Side-chain requirements of a minibinder against thiamine-phosphate synthase

A protein surface that mixes leucine, alanine and proline with charged and amide side chains poses a problem of desolvation. A partner must cover the nonpolar atoms closely, while leaving each polar group either in water or with a substitute hydrogen bond. The site considered here, on thiamine-phosphate synthase from Pseudomonadota, is such a surface, formed by helices and their adjoining loops. The binder is a 68-residue minibinder.

Target sequence: MKPFPSRGLYAITQIQGSQTERPSIESLCEAVDAAIRGGAVVIQYRDKNPTDAPFAARELVKTCHQYNIPLIINDDVELAALVNADGVHLGKDDNEIAATRKRLGNAAIIGVSCYNSMERALAAQSLGASYVAFGRFFPSSSKPLAAPADMETLRKAKSVLQIPIVAIGGILPENGGQLLAAGADLLAVIGGVFNQNPELAALAYQPLFKG

Starting binder sequence: RPPYLLPPGSPVARRFARYARRLLRRSTSPGDRALLQRTQRFYGWDPDADDGDDAQETDADFADFLAE

Modelled complex:
């Protein structure tokens, strides 16, 4: 299993459309390969309506591991176990953390969505989460009506948490720097990477992490 | 003038510019150029500038930039 990085671009796949309009698994792996070449340091496999999730996840693990990049599975703990992915990202329930750790083992990465809640983030860390995520910080086409997270939440989190802090939601090269200054360690991006040439899109975020 | 996140002409801005222009030379999509042109106001670089001195950048040099 690959370790979770302390800093960088966290690229998340978003696969939508009808079964006849979906990218092939080969095209998906090529897009992920390109995002990593552009500087992504973590990949999450996220597919709302997968056709063959075990096959896709296995191929993505191979793609990421060529570069020593961890692959994280969205929500599906059993899929992560089945394909020996590096970890999972959990969306809702703190009670899942202990069961997930038991199912996946001590080396597995467990990420937790905390939205705008320091209470959830502190609980997640206490229960053995590998990282926490706060969002949404900026409007996005994915969820345009989601309640915003507060920059002050990042500042508080940075002062007390011992695990990496991921920021997500509408992050672009022109707005991501303020999140890093506030205390985020990683920036999670979905369409900002995968809705165009992923290598160039990922590259566009890299100067944020070099300053 | 838009604000910059990187000082124009800084080592980081110059290395970013070299890699970005190298990738643009391989692209035929107008959207790729527009994507990187949006970074001009934040990273202090000109996508249309001549980078003749930097034409021989290797994959090892690019990997070093990403690792830094």
């Amino acid at each position: 299993m690959k370790p979770f990085p302390s800093r960088g671009l966290y690229a998340i796949t978003q696969i939508q459309g009808s079964q006849t309009e979906r990218p092939s698994i080969e095209s998906l792996c090529e897009a992920v390969d390109a995002a990593i070449r552009g500087g992504a340091v973590v990949i999450q496999y996220r597919d709302k309506n997968p056709t063959d999730a075990p096959f896709a996840a296995r191929e993505l693990v191979k793609t990421c591991h060529q570069y020593n990049i961890p692959l994280i599975i969205n929500d599906d703990v059993e899929l992560a176990a089945l394909v020996n992915a590096d970890g999972v990202h959990l969306g809702k329930d703190d009670n899942e953390i202990a069961a997930t750790r038991k199912r996946l083992g001590n080396a597995a990465i467990i990420g937790v969505s905390c939205y705008n809640s320091m209470e959830r983030a502190l609980a997640a860390q206490s229960l053995g989460a590998s990282y926490v995520a706060f969002g949404r910080f900026f409007p996005s086409s994915s969820k345009p009506l989601a309640a915003p997270a507060d920059m002050e939440t990042l500042r508080k989190a940075k002062s007390v948490l011992q695990i990496p802090i991921v920021a997500i939601g509408g992050i672009l090269p022109e707005n991501g720097g303020q999140l890093l200054a506030a205390g985020a360690d990683l920036l999670a991006v979905i369409g900002g990477v995968f809705n165009q040439n992923p290598e160039l899109a990922a590259l566009a975020y890299q100067p944020l992490f070099k300053g | 003038r838009p604000p910059y996140l990187l000082p124009p002409g800084s080592p980081v801005a110059r290395r970013f510019a070299r890699y970005a222009r190298r990738l643009l030379r391989r692209s035929t999509s107008p959207g790729d150029r527009a994507l990187l042109q949006r970074t001009q106001r934040f990273y202090g670089w000109d996508p249309d500038a001549d980078d003749g001195d930097d034409a021989q950048e290797t994959d090892a040099d690019f990997a070093d930039f990403l690792a830094e």

All structures described here come from computation, and every gain, loss or lack of change is likewise an estimate rather than a measurement. Each step applies an edit to the baseline, meaning the best design so far, and is judged against it. The first baseline is the starting design, which cannot be placed on the target with confidence.

Step 1. The edit is D to R at position 64, in the binder's third helix, where the uncertain starting pose allows no contacts to be assigned to the aspartate. It is predicted to be highly advantageous, and the edited design becomes the baseline. The binder now has a defined placement, yet R64 makes no persistent contact with the target, so contacts do not explain the gain. One possibility is that reversing the charge eases repulsion within the binder's very acidic C-terminal segment.

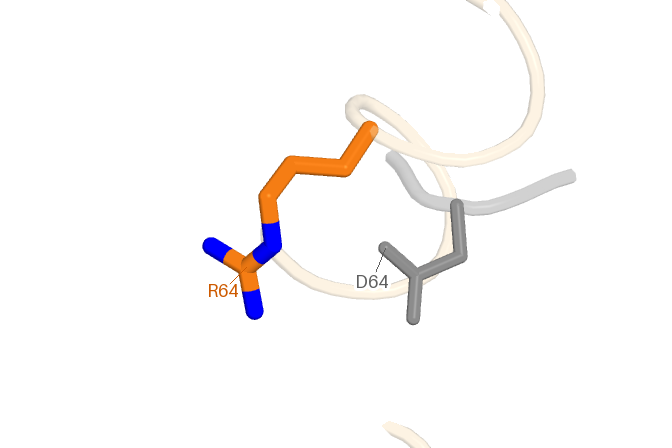
D to R at binder position 64, with the old side chain gray and the new one orange; target residues, blue in close-ups, are too distant to appear here. Throughout, dashed lines are the polar contacts of just the one model drawn; a bond that most other predictions lack is treated as absent in the text.

Step 2. R to M at position 38 replaces an arginine of the second helix that forms a salt bridge with target E174. The variant comes out far behind in the prediction, and its placement becomes uncertain. Methionine offers a long, flexible chain but no charge, which suggests that the ion pair is what matters at this position.

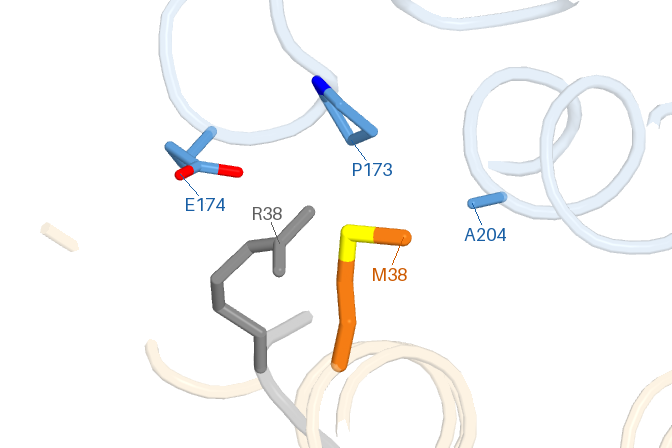
R to M at binder position 38, beside target P173, E174 and A204.

Step 3. In the binder's N-terminal loop, Y to I at position 4 exchanges a tyrosine that only grazes target G177 and L208. The edit is predicted to be harmless but no improvement, and the baseline stands. Isoleucine finds no lasting contact with the target. The tyrosine's marginal contacts probably contribute too little for their loss to register.

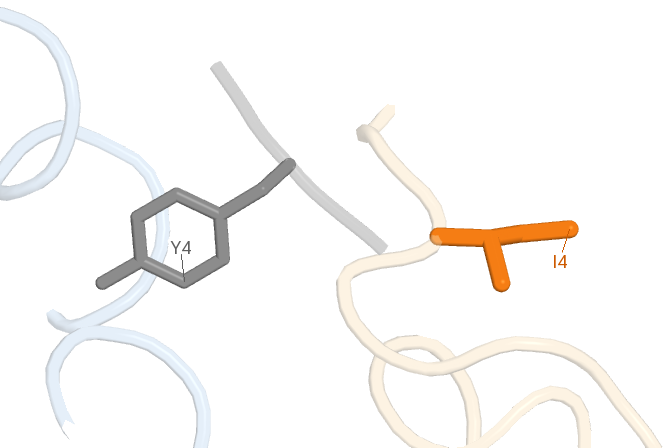
Y to I at binder position 4, with the old binder superposed on the new pose and no target residue near enough to draw.

Step 4. Binder L66, in the third helix, rests against target Q206 and hydrogen-bonds through its backbone to target K210. The edit L to F at position 66 is predicted to be severely damaging. No reliable arrangement of the complex remains. Since both residues are hydrophobic, the likely difficulty is shape: a broad, rigid ring may not fit where the branched leucine does.

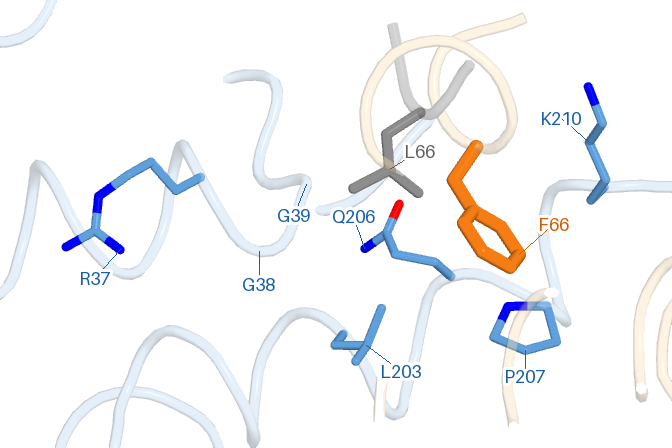
L to F at binder position 66, among target residues including G39, L203, Q206, P207 and K210.

Step 5. L to Y at position 23 alters a leucine of the first helix that lies against target E199 and L200. This design comes out behind in the prediction. The tyrosine keeps L200 but not E199. Elsewhere, binder V12 meets target P207 and K210, and binder Y43 gains a hydrogen bond to the backbone of target A204, while binder F16 loses target Q206 and K210. The larger residue may shift the helix, at a cost that the new contacts do not repay.

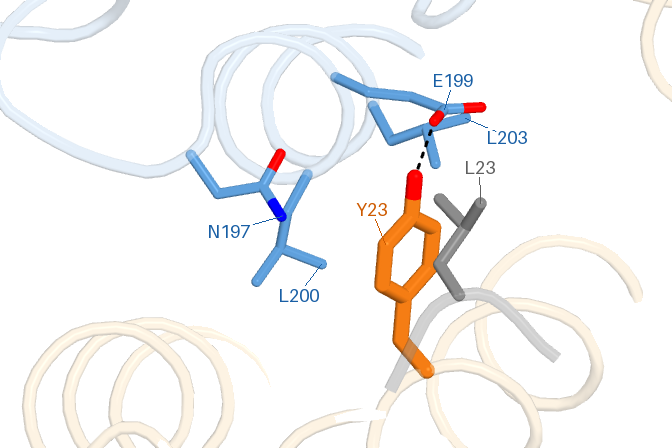
L to Y at binder position 23, with target N197, E199, L200 and L203.

Step 6. Also in the first helix, F to S at position 16 replaces a ring in contact with target L203, Q206, P207 and K210. The edit is predicted to be very harmful, and the binder no longer settles into a credible pose. A small, polar serine presumably cannot cover the leucine, the proline and the aliphatic stems of the glutamine and lysine as the ring does.

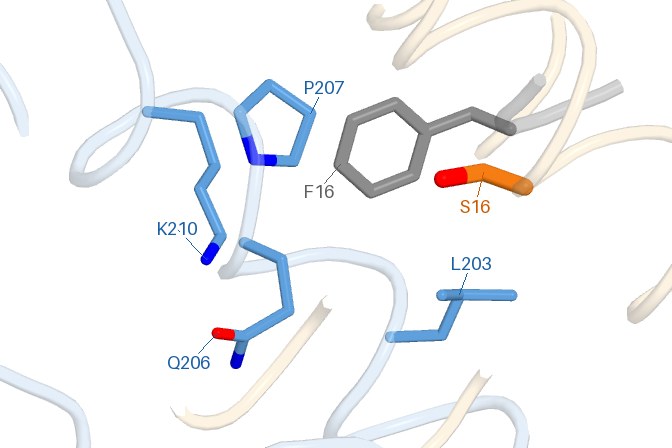
F to S at binder position 16, facing target L203, Q206, P207 and K210.

Step 7. The edit F to S at position 65 concerns a residue of the third helix that both leans on target K210 and makes a backbone hydrogen bond to it. In the prediction, the variant falls far behind the baseline. Its position on the target is unresolved. Serine has the same backbone groups, so the loss probably stems from the ring, which may shelter the lysine's methylene groups and hold the backbone in place.

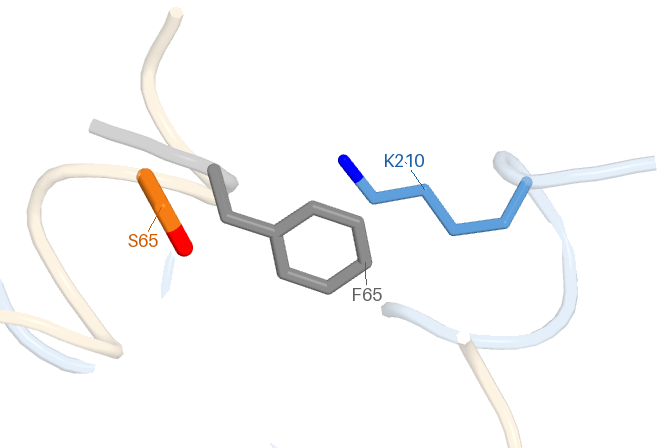
F to S at binder position 65, next to target K210.

Step 8. Binder D32, in the second helix, hydrogen-bonds to target N197 and sits against both N197 and L200. D to Q at position 32 is predicted to be strongly damaging, leaving no trustworthy pose. Glutamine can still form hydrogen bonds, but it is longer and uncharged. Either difference could disturb a closely fitted polar contact, and this edit alone cannot separate them.

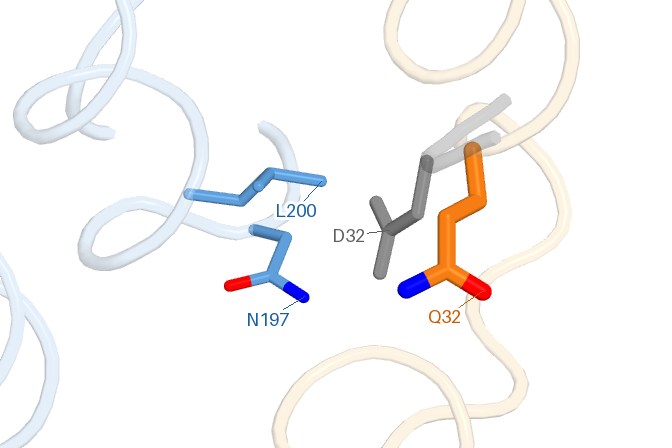
D to Q at binder position 32, with target N197 and L200.

Step 9. T to G at position 39 removes a side chain of the second helix that touches target A204. The design comes out behind in the prediction and cannot be positioned with confidence. Glycine probably leaves a gap over the alanine, and its flexibility may also loosen the helix.

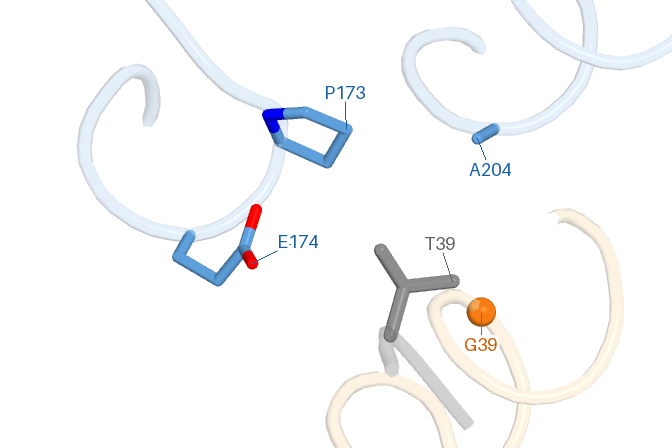
T to G at binder position 39, near target P173, E174 and A204.

Step 10. Near the binder's N terminus, P to D at position 2 replaces a loop proline that abuts target E174. The edit is predicted to be tolerated, without benefit, and is not carried forward. The aspartate has no consistent partner on the target. The proline's contact thus appears dispensable, and a mobile chain end may let the new carboxylate avoid the glutamate.

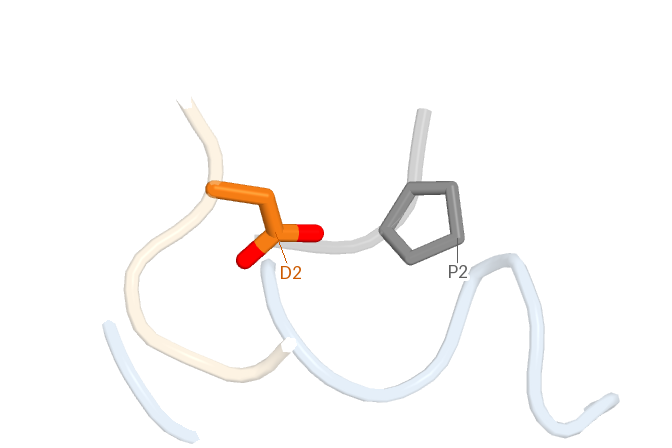
P to D at binder position 2, with the old binder overlaid on the new pose and no target residue within drawing range.

Step 11. Binder Y43, in the second helix, hydrogen-bonds to the backbone of target P173 and lies against P173, P207 and L208. Y to I at position 43 is predicted to be harmful. Isoleucine merely brushes P207, although binder L66 gains contact with target G39. Hydrophobicity alone seems insufficient here, as isoleucine lacks both the reach of the ring and its hydroxyl.

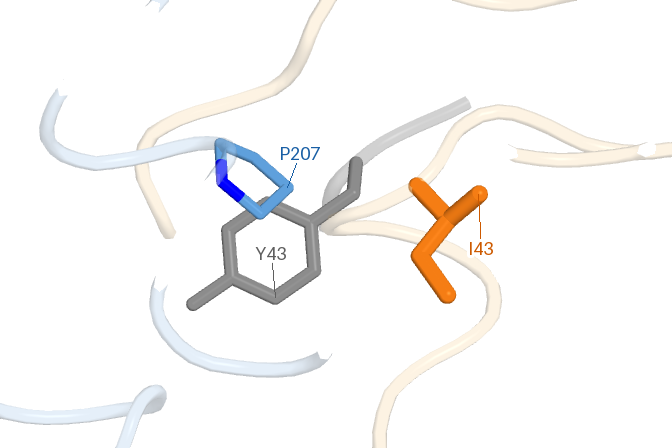
Y to I at binder position 43, beside target P207, with the old binder superposed on the new pose.

Step 12. F to Y at position 65 adds a hydroxyl to the binder ring that rests on target K210. The variant comes out behind in the prediction, with its pose in doubt. The setback is smaller than with serine, consistent with the ring being useful. The hydroxyl may crowd its surroundings or lose water without finding a partner, though no dependable contacts are available to confirm this.

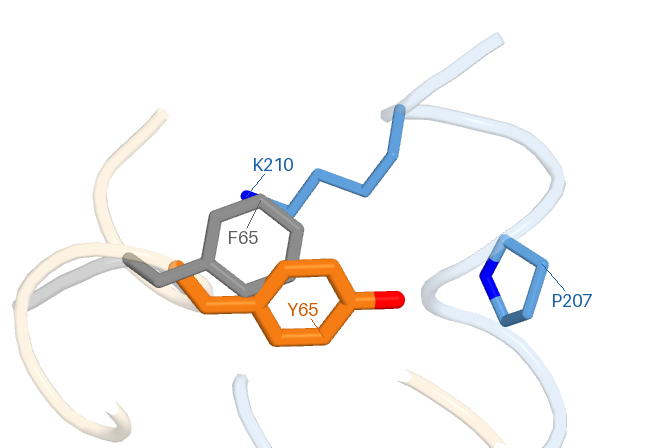
F to Y at binder position 65, with target P207 and K210.

Step 13. D to S at position 32 shortens the binder residue that hydrogen-bonds to target N197 and touches N197 and L200. The design comes out level in the prediction, so the baseline keeps its aspartate. Serine preserves the hydrogen bond but gives up the packing. New hydrogen bonds link binder S27 to target N197, binder Y43 to the backbone of target A204, and the backbone of binder E68 to target K210. These may compensate, but the charge appears inessential, which makes length the likelier problem with glutamine.

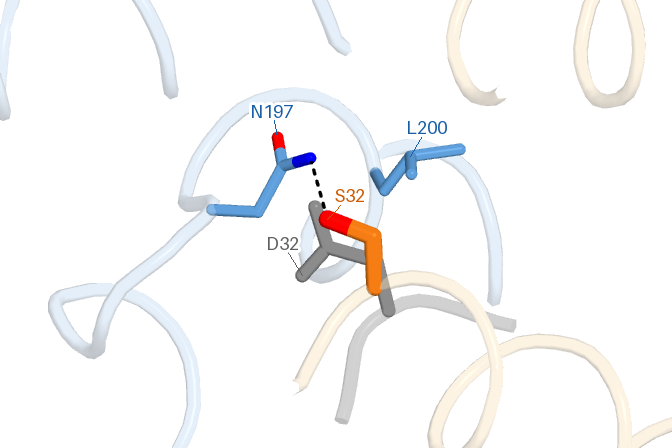
D to S at binder position 32, alongside target N197 and L200.

Step 14. Y to W at position 4 enlarges the loop residue that lightly touches target G177 and L208. The edit is predicted to be very helpful, and W4 joins R64 in the new baseline. Tryptophan lies against target G177, Q178 and A181. Binder L6 moves from target P207 to G211, binder L35 reaches target Q196, and binder Y43 hydrogen-bonds to the backbone of target A204, while binder L23 leaves target E199 and L200. Glycine and alanine leave a helix surface open, and the broad indole probably covers it as neither tyrosine nor isoleucine can. The accompanying rearrangements may also contribute.

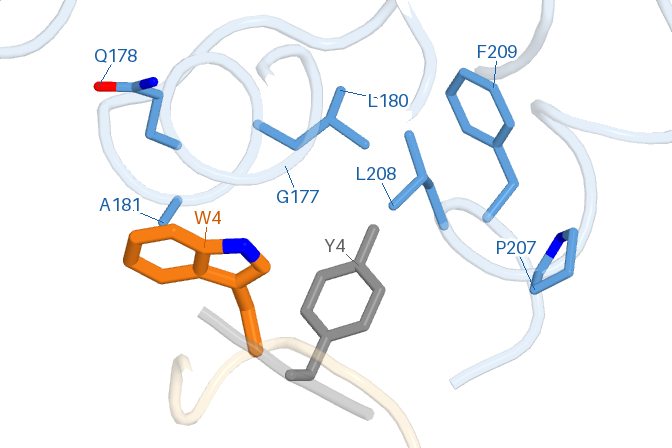
Y to W at binder position 4, among target residues including G177, Q178, A181 and L208.

Step 15. In this baseline, binder Y43 contacts target P207 and L208 and hydrogen-bonds to the backbone of A204. With Y to N at position 43, the design comes out far behind in the prediction. Asparagine retains the hydrogen bond and P207 but loses L208. Binder L6 returns from target G211 to P207, binder Y19 and L23 engage target E199, and binder L66 loses target L203. A hydrogen bond alone appears inadequate; together with the isoleucine result, this suggests that the aromatic ring matters.

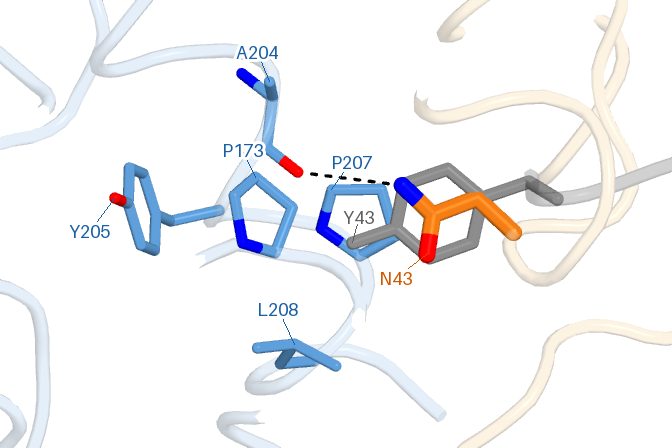
Y to N at binder position 43, with target P173, A204, Y205, P207 and L208.

Step 16. F to K at position 62 replaces a ring in the third helix that sits on target L203. The edit is predicted to be highly damaging. Lysine forms a salt bridge with target E199 in place of that contact. Binder F16 trades target Q206 and K210 for A204, binder L6 shifts from target G211 to P207, and binder V12 meets target K210. The ion pair probably cannot repay the lost nonpolar packing and the disturbance around F16.

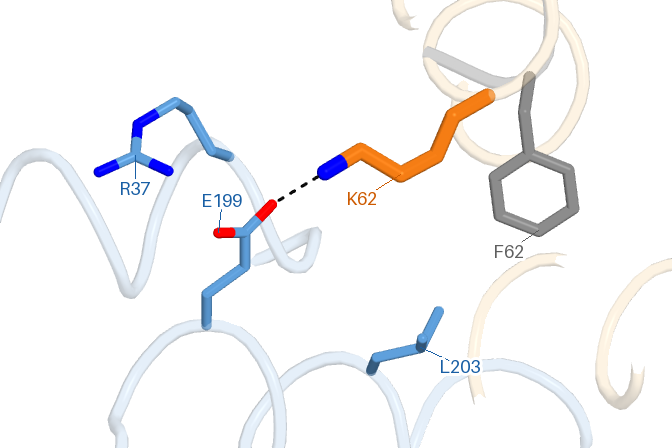
F to K at binder position 62, near target R37, E199 and L203.

The best design overall carries D to R at position 64 and Y to W at position 4. It comes out far ahead of the starting design in the prediction, and its interface is modelled with confidence.

Final binder sequence: RPPWLLPPGSPVARRFARYARRLLRRSTSPGDRALLQRTQRFYGWDPDADDGDDAQETDADFARFLAE

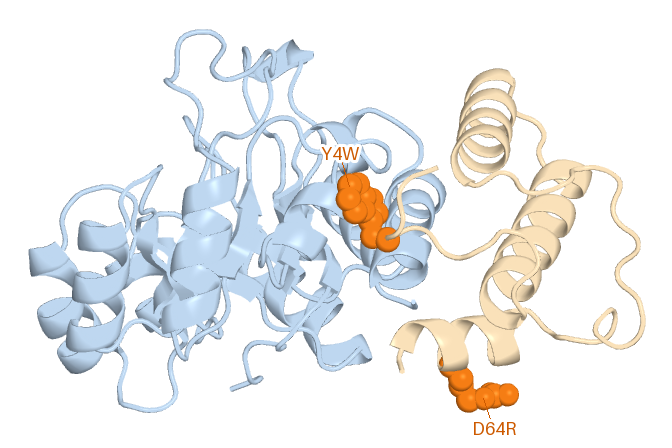
The whole final complex, with the target pale blue, the binder pale orange and the side chains that differ from the start as orange spheres.

Against this target, the predictions favor well-fitted nonpolar side chains along the target segment from L200 to K210. On the binder, these are phenylalanines at positions 16, 62 and 65 and leucine at 66, supported by the ring of Y43 over target P207 and L208 and by T39 against target A204. A tryptophan at position 4 extends the coverage to target G177, Q178 and A181. Binder L6, Y19, L35, L36, F42 and W45 also line the modelled interface, but their importance is untested.

Among polar residues, the predictions favor a positive charge at binder position 38 opposite target E174, and a short hydrogen-bonding residue, aspartate or serine, at position 32 beside target N197. They also prefer arginine to aspartate at position 64, apparently for indirect reasons. They argue against added bulk at binder positions 23, 32, 65 and 66, against glycine at 39, and against exchanging interface rings for smaller or charged side chains, even when the replacement offers a hydrogen bond or a salt bridge.